# Nanobody substitutions against a DUF6650 family protein

Target, a DUF6650 family protein from Streptosporangiaceae: MGRIPYEITGISTSLFGIQWQKKDTDRKIAHEVIIFLEDRRLLFGDRHVDDEAHCVQSAIQIRAFITEQLKRHKMGRELCLALKAMRSACRHFVDVAGPQGENFGYRMGPIGANRFGLALGDLRAQMGFYIATIATQYKIEVDDDLSTILPPPPKDEDGDPSWLPGFGGQQGDS

Starting nanobody, numbered sequentially along the chain: QVQLQESGGGLVQPGGSLRLSCAASGTISSLNLLGWYRQAPGKERELVASILSERLTQYAESVEGRFTISRDNVKNTLYLQMNSLKPEDTAMYYCRDWQSHSWGQGTQVTVSS

A model of the two together, with the target as the first chain:
Amino acid sequence: MGRIPYEITGISTSLFGIQWQKKDTDRKIAHEVIIFLEDRRLLFGDRHVDDEAHCVQSAIQIRAFITEQLKRHKMGRELCLALKAMRSACRHFVDVAGPQGENFGYRMGPIGANRFGLALGDLRAQMGFYIATIATQYKIEVDDDLSTILPPPPKDEDGDPSWLPGFGGQQGDS
Amino acid sequence: QVQLQESGGGLVQPGGSLRLSCAASGTISSLNLLGWYRQAPGKERELVASILSERLTQYAESVEGRFTISRDNVKNTLYLQMNSLKPEDTAMYYCRDWQSHSWGQGTQVTVSS
Repeated sequence: MGRIPYEITGISTSLFGIQWQKKDTDRKIAHEVIIFLEDRRLLFGDRHVDDEAHCVQSAIQIRAFITEQLKRHKMGRELCLALKAMRSACRHFVDVAGPQGENFGYRMGPIGANRFGLALGDLRAQMGFYIATIATQYKIEVDDDLSTILPPPPKDEDGDPSWLPGFGGQQGDS
Repeated sequence: QVQLQESGGGLVQPGGSLRLSCAASGTISSLNLLGWYRQAPGKERELVASILSERLTQYAESVEGRFTISRDNVKNTLYLQMNSLKPEDTAMYYCRDWQSHSWGQGTQVTVSS
């Protein structure tokens, strides 16, 4: 484990503040969420017409996972809002698709295929931005696959990326 | 319900510039993901650029380096600065707020010699 001294931000306690404990807890929640999302091929896999129902089911699984995190943990406002935004994006994807993906199905022909591509692209764009937000906020590495949907990392004052997907000179392998 | 209104389109020569604006009638949170799409005649609508914050933006490969997306959360306005315009940029441009699922009416950009 090799713990490094915590950030000291409290007024009344120099070693451990309530704000430090809350931020450390939020980081653990965000990390667990990112690990879960890294295993969701919905977010980064090659699309295929036969994948509509599986994509919808995966979006429902993400919604359920996020709901469970929100129920199990008290978290800071910013993390809570980011998780709710992710859940809302997944809810909208399911609403557009129908609960079995029927609005994307082959009965809709080329219109259905176009709607699927638009809806999947919209979902991935939203999720990529919210994942980037929490990865930046809590300095969490994102694996190579999930990194493909993230926007380019913002640069710090030295021109270096604020977060590093997959590779990091100063960060070990994850 | 957020209502979106695009403006700033027009006819421009290749190499020229245009600045698109998208005004929102409702409150837009700093966590709303906003973006520009475009659709040329006979083609699928495609994402051009998206923004969550000034530091979190994404661009289509075809416009990267030429277009700049920005937002003003006080004025509830989304912008797209388009430089070095090419004939293939000719399209109807739409703004979108993902959270409200709203689209604007679109503004036409035509790049021709």

Every structure and binding outcome here is computed, not measured.

## W98S+H101Y

Does W98S+H101Y, in CDR3, make the starting nanobody stick better?

Result: No, predicted binding stays roughly level, so the start remains the working design. Trp98 packs against target Asp122 and Gln126, while the small serine reaches only Gln126. Tyr101 meets target His92 as the histidine does. The two effects cannot be separated.

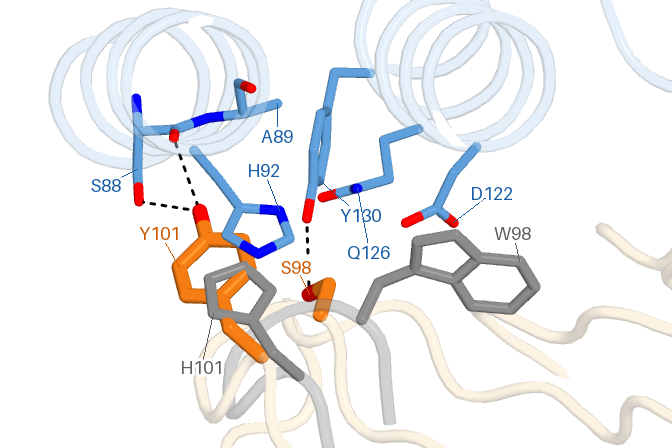
W98S+H101Y near target His92, Asp122 and Gln126, with old side chains gray, new ones orange and target residues blue. In every panel, a dashed line is a polar contact in that particular model; the text goes by what most predictions agree on, which may be fewer bonds.

## T57Y

Would T57Y, in CDR2, change binding?

Result: Yes, predicted binding is far weaker, and the substitution is dropped. Thr57 only grazes target Phe129, Pro151 and Pro152. The variant cannot be placed reliably on the target, leaving the cause unknown.

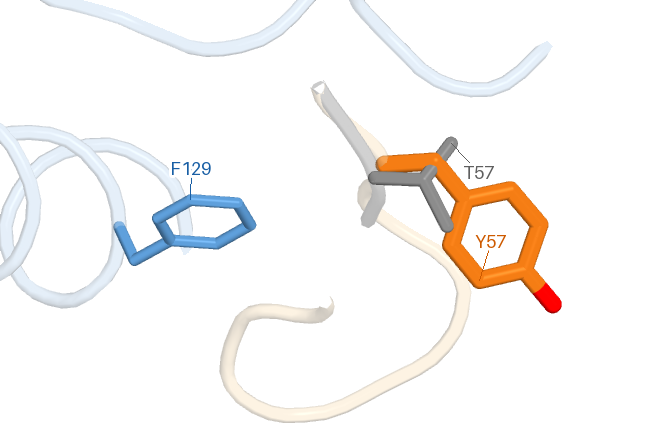
T57Y laid onto the earlier design's pose, beside target Phe129.

## W98F

What happens to binding with W98F alone?

Result: Predicted binding improves, and this becomes the working design. Phe98 keeps tryptophan's contacts with target Asp122 and Gln126 and adds Ala125, while framework Tyr37 gains packing against target Leu118. The smaller, nonpolar ring probably sits more snugly against this helix.

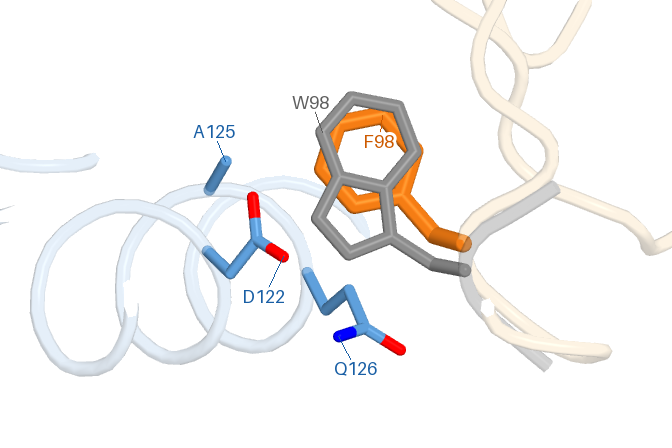
W98F with target Asp122, Ala125 and Gln126.

## T57F+F98Q

Does T57F+F98Q hurt binding?

Result: Yes, predicted binding suffers badly, and neither substitution is kept. The variant replaces a marginal CDR2 contact and removes the ring that covers target Ala125. It yields no dependable pose, and this pair alone cannot show which change is responsible.

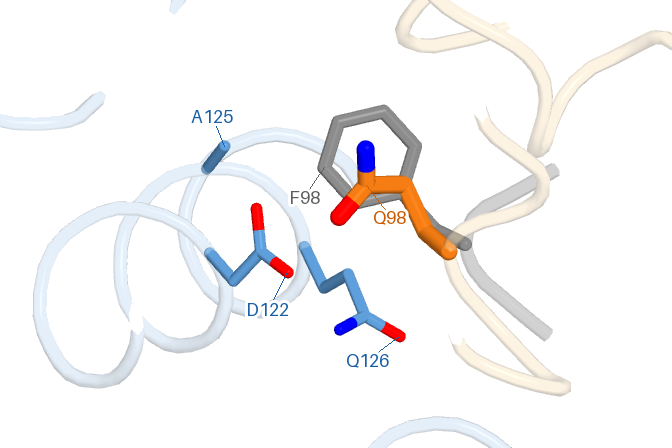
F98Q in the double variant, laid onto the earlier design's pose near target Asp122, Ala125 and Gln126.

## R55E+Q58R

Does R55E+Q58R, in CDR2, strengthen binding?

Result: Yes, predicted binding improves, and both substitutions join the working design. Glu55 rests against target Pro154 as arginine does. Arg58 keeps glutamine's contacts with target Phe129 and Pro151, adds Ile149 and Pro152, and hydrogen-bonds to the backbone of Thr148, Ile149 and Leu150. Binder Leu31 also regains a backbone hydrogen bond to target Tyr130.

Arginine's long arm and multiple donors suit a helix end, where backbone carbonyls are often free. That suggests Arg58 drives the gain, though neither substitution is tested alone.

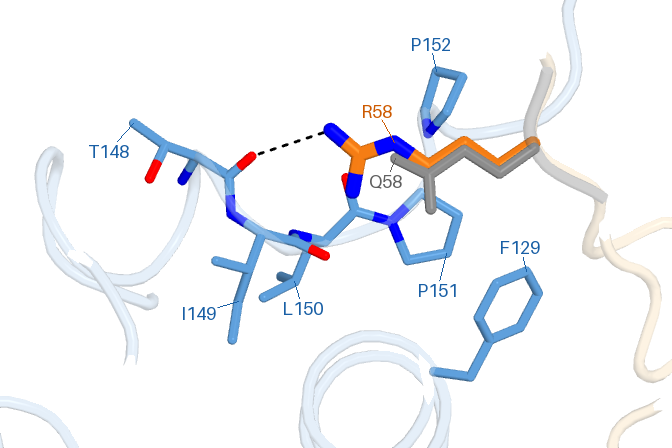
Q58R with target Phe129 and the stretch from Thr148 to Pro152.

## L31F

Would L31F, in CDR1, alter binding?

Result: Yes, predicted binding is stronger, and Phe31 is carried forward. Leucine packs only against target Leu81, whereas phenylalanine also reaches Ala82 and Tyr130, keeping the backbone hydrogen bond to Tyr130. Binder Leu33 gains its own backbone bond to that tyrosine, although binder His101 loses a hydrogen bond to target His92. The larger ring probably fills a hydrophobic patch between helices more completely.

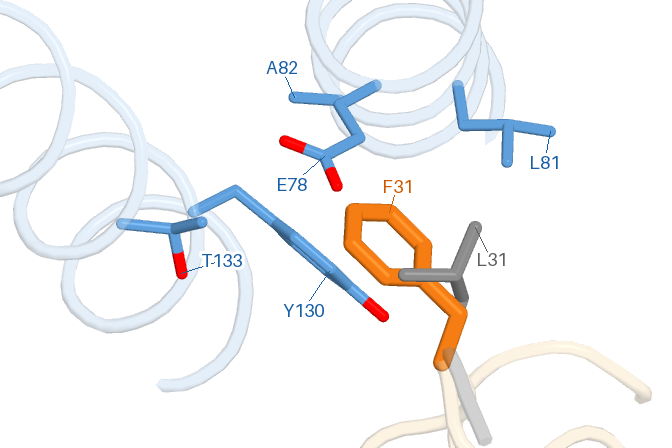
L31F with target Leu81, Ala82 and Tyr130.

## L56Y

What does L56Y, in CDR2, do to binding?

Result: Predicted binding stays about level, and Leu56 is retained. Leucine touches target Phe129. Tyrosine adds Ala132, Thr133, Pro154 and a hydrogen bond to Thr136, while binder Leu33 picks up target Ala125. These extra contacts bring no evident benefit.

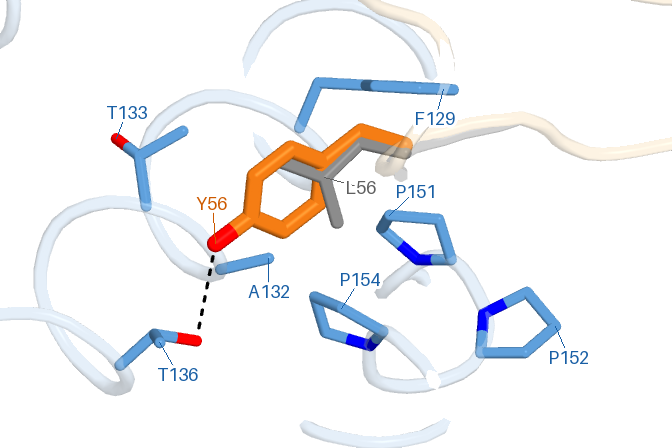
L56Y with target Phe129, Ala132, Thr133, Thr136 and Pro154.

## E54P

Is E54P, in CDR2, harmful to binding?

Result: No, it is predicted to be essentially neutral, and Glu54 stays. Neither residue holds a lasting contact with the target, which may explain why a rigid proline is tolerated. Binder Tyr37 loses its packing against target Leu118 at no apparent cost.

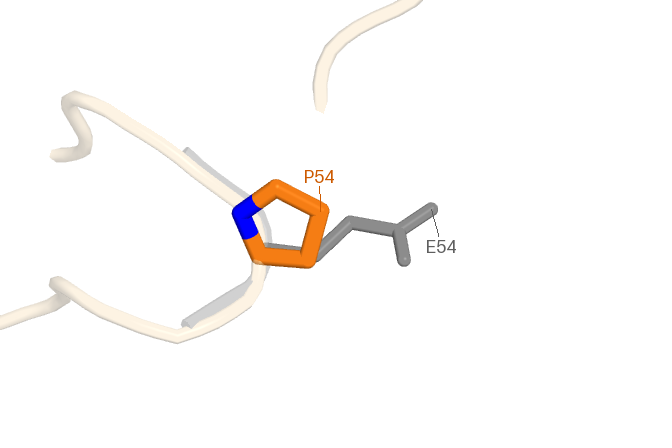
E54P, with no target residue close enough to be drawn.

## F31G+L33M

Does F31G+L33M, in CDR1, give a tighter grip?

Result: No, predicted binding is much worse, and the pair is discarded. Gly31 loses all of phenylalanine's contacts with target Leu81, Ala82 and Tyr130. Met33 keeps leucine's packing against target Gln126 and Phe129 and adds Ala125, but lacks the backbone bond to Tyr130. Binder Phe98 also loses Ala125. Emptying the hydrophobic patch is a plausible cause, but methionine may contribute.

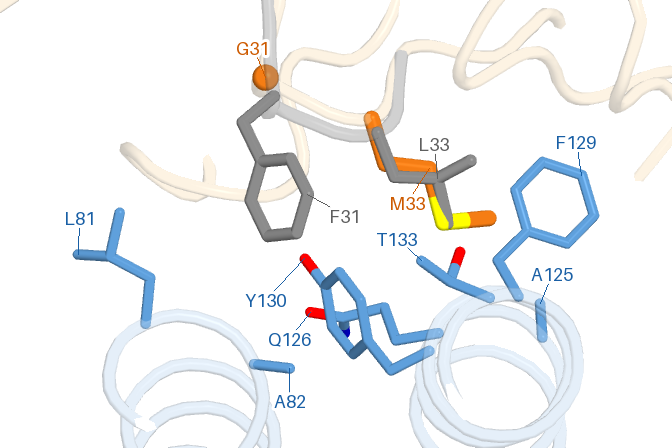
F31G+L33M with target Leu81, Ala82, Ala125, Gln126, Phe129 and Tyr130.

## F98Y

Would F98Y make any difference to binding?

Result: Yes, predicted binding weakens, so Phe98 stays. Tyrosine still packs against target Asp122 and Gln126 but, like tryptophan, misses Ala125. Its hydroxyl may keep the ring from settling against that small nonpolar residue.

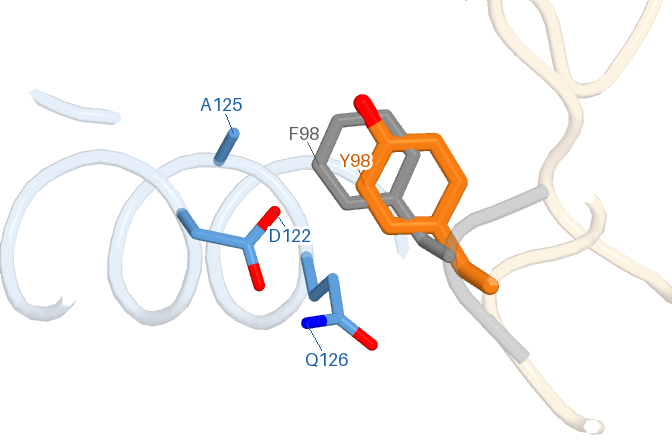
F98Y with target Asp122, Ala125 and Gln126.

## F98Q

How does binding respond to F98Q alone?

Result: Predicted binding deteriorates sharply, and the variant is set aside. Of phenylalanine's three target partners, glutamine keeps only Gln126. Elsewhere, binder Tyr37 loses target Leu118, binder Glu44 loses target Asn114, and binder Arg58 loses its bond to the target's Thr148 backbone. The ring may therefore steady the wider interface. This substitution could also account for the outcome of T57F+F98Q.

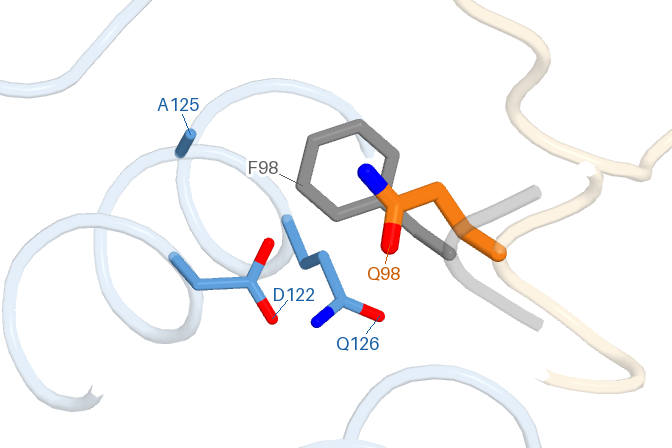
F98Q with target Asp122, Ala125 and Gln126.

## L33V

Does L33V weaken binding?

Result: No, the predicted effect is about neutral, and Leu33 remains. Valine keeps target Gln126 and Phe129, and packs against Tyr130 in place of the backbone bond. Binder Phe31 gains target Ala85, and binder Gln99 gains hydrogen bonds to target Ser88 and Gln126, while binder Arg58 loses target Phe129. A smaller aliphatic residue appears to fit about equally well.

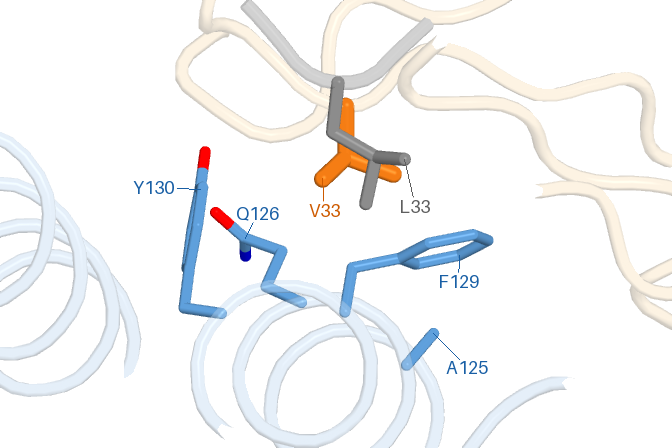
L33V with target Gln126, Phe129 and Tyr130.

## L33Y

Does L33Y help the nanobody hold on?

Result: No, predicted binding is far worse, and the substitution is rejected. Leu33 sits against target Gln126 and Phe129 and bonds to Tyr130, but the tyrosine variant finds no trustworthy pose. Crowding is possible, though there are no new contacts to confirm it.

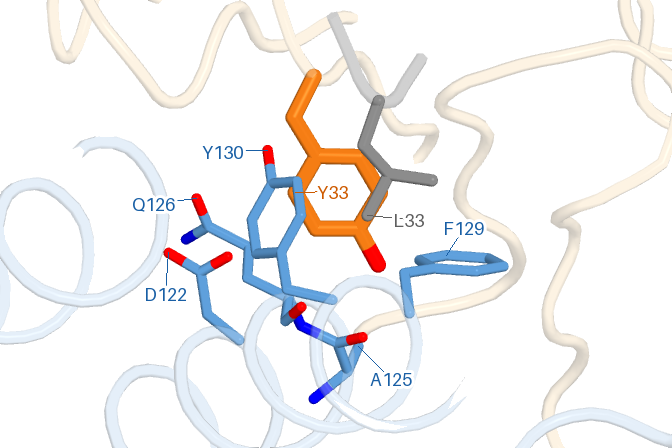
L33Y near target Gln126, Phe129 and Tyr130.

## S50T

Would the nanobody bind differently with S50T, in CDR2?

Result: No, predicted binding is essentially unchanged, and Ser50 stays. Both residues pack against target Phe129, and threonine's extra methyl group finds no new partner.

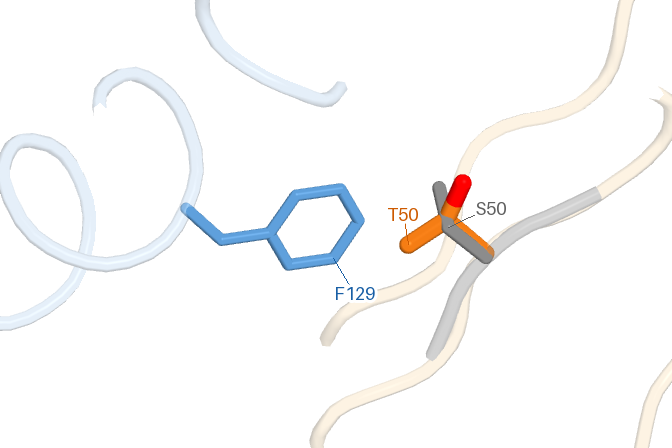
S50T beside target Phe129.

## L33F

What becomes of binding with L33F?

Result: Predicted binding falls steeply, so Leu33 is kept. Phenylalanine adds target Ala125 to Gln126 and Phe129, but binder Phe98 loses Ala125, and positions 31 and 33 both lose their backbone bonds to target Tyr130. The ring seems to displace its neighbours' contacts. Since tyrosine also fares badly, aromatic bulk is a likelier problem than the hydroxyl.

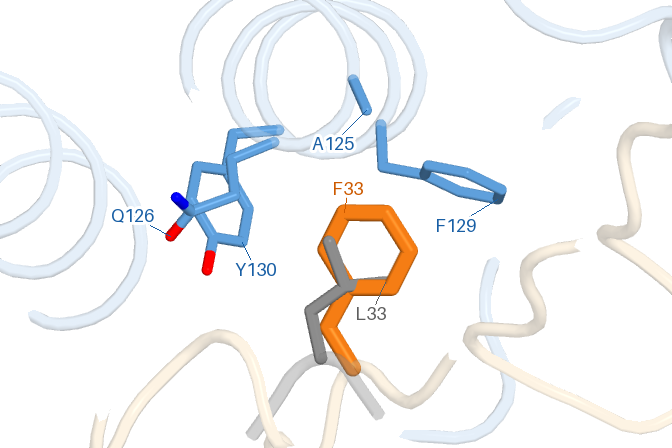
L33F with target Ala125, Gln126, Phe129 and Tyr130.

## E55F+T57F

Does E55F+T57F cost any binding?

Result: No, predicted binding is about the same, and the working design stands. Phe55 meets target Pro154 as glutamate does, and Phe57, like threonine, only brushes target Phe129, Pro151 and Pro152. A ring can thus be tolerated at position 57 in this background, so size alone does not explain the T57Y outcome.

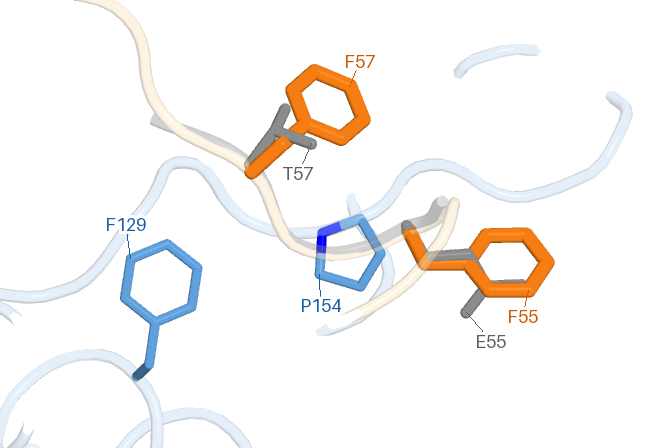
E55F+T57F with target Phe129 and Pro154.

## F31L+E55K

Does F31L+E55K improve binding?

Result: No, predicted binding worsens, and neither substitution is adopted. Leu31 keeps target Leu81 and the backbone bond to Tyr130 but gives up packing against Ala82 and Tyr130. Binder Leu33 loses its bond to Tyr130 too. Lys55 still rests against target Pro154. Undoing the beneficial L31F probably explains the decline, although the charge reversal is not tested separately.

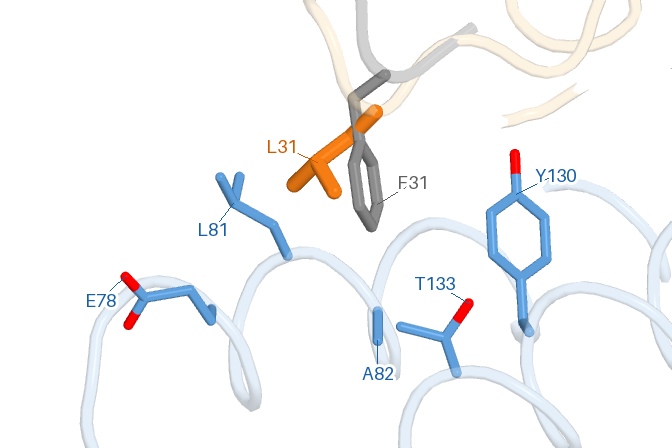
F31L with target Leu81, Ala82 and Tyr130.

## L52Y

Would L52Y, in CDR2, shift binding?

Result: Yes, predicted binding is much weaker, and Leu52 stays. Leucine packs against target Phe129 and Tyr130, while tyrosine trades Tyr130 for Thr133. Binder Phe31 and Leu33 lose their contacts with target Tyr130, and a new hydrogen bond from binder His101 to target Ser88 does not compensate. The larger side chain probably disturbs the fit of CDR1.

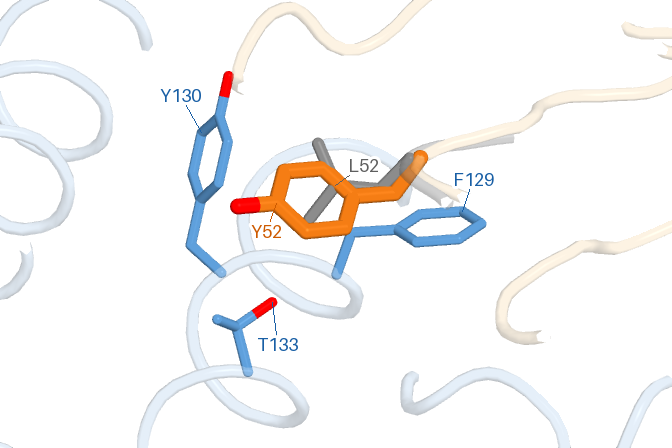
L52Y with target Phe129, Tyr130 and Thr133.

## What this target wants from a binder

The best design carries L31F+R55E+Q58R+W98F and is predicted to bind far better than the start.

Its sequence: QVQLQESGGGLVQPGGSLRLSCAASGTISSFNLLGWYRQAPGKERELVASILSEELTRYAESVEGRFTISRDNVKNTLYLQMNSLKPEDTAMYYCRDFQSHSWGQGTQVTVSS

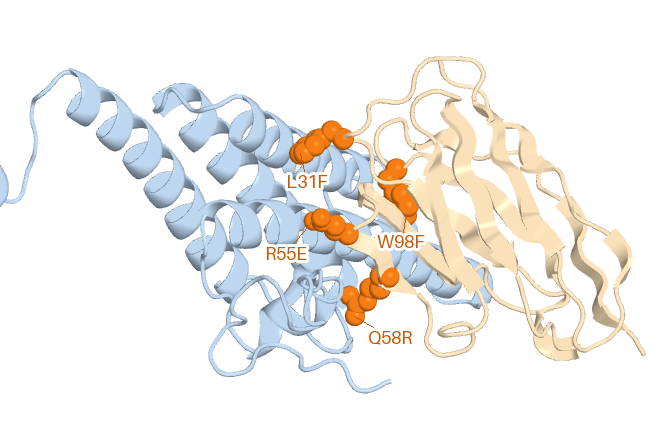
The final complex, with the target pale blue, the binder pale orange and side chains that differ from the start as orange spheres.

The predictions favor a binder that surrounds the target helix bearing Asp122, Ala125, Gln126, Phe129 and Tyr130. They favor phenylalanine at binder position 98, covering target Ala125, and at 31, against target Leu81, Ala82 and Tyr130. Aliphatic residues suit positions 33 (leucine or valine) and 52 (leucine), apparently by leaving room for CDR1 to reach target Tyr130.

Among polar contacts, the favored design has Arg58, introduced together with Glu55, bonding to the target backbone from Thr148 to Leu150. Binder Arg96 forms a salt bridge and Tyr37 a hydrogen bond with target Asp122, though neither position is varied.

Binder positions 50, 54, 55 and 56 tolerate some change, and position 57 gives mixed results. The predictions argue against aromatic rings at 33, tyrosine at 52 or 57, tyrosine or glutamine in place of Phe98, and shrinking Phe31.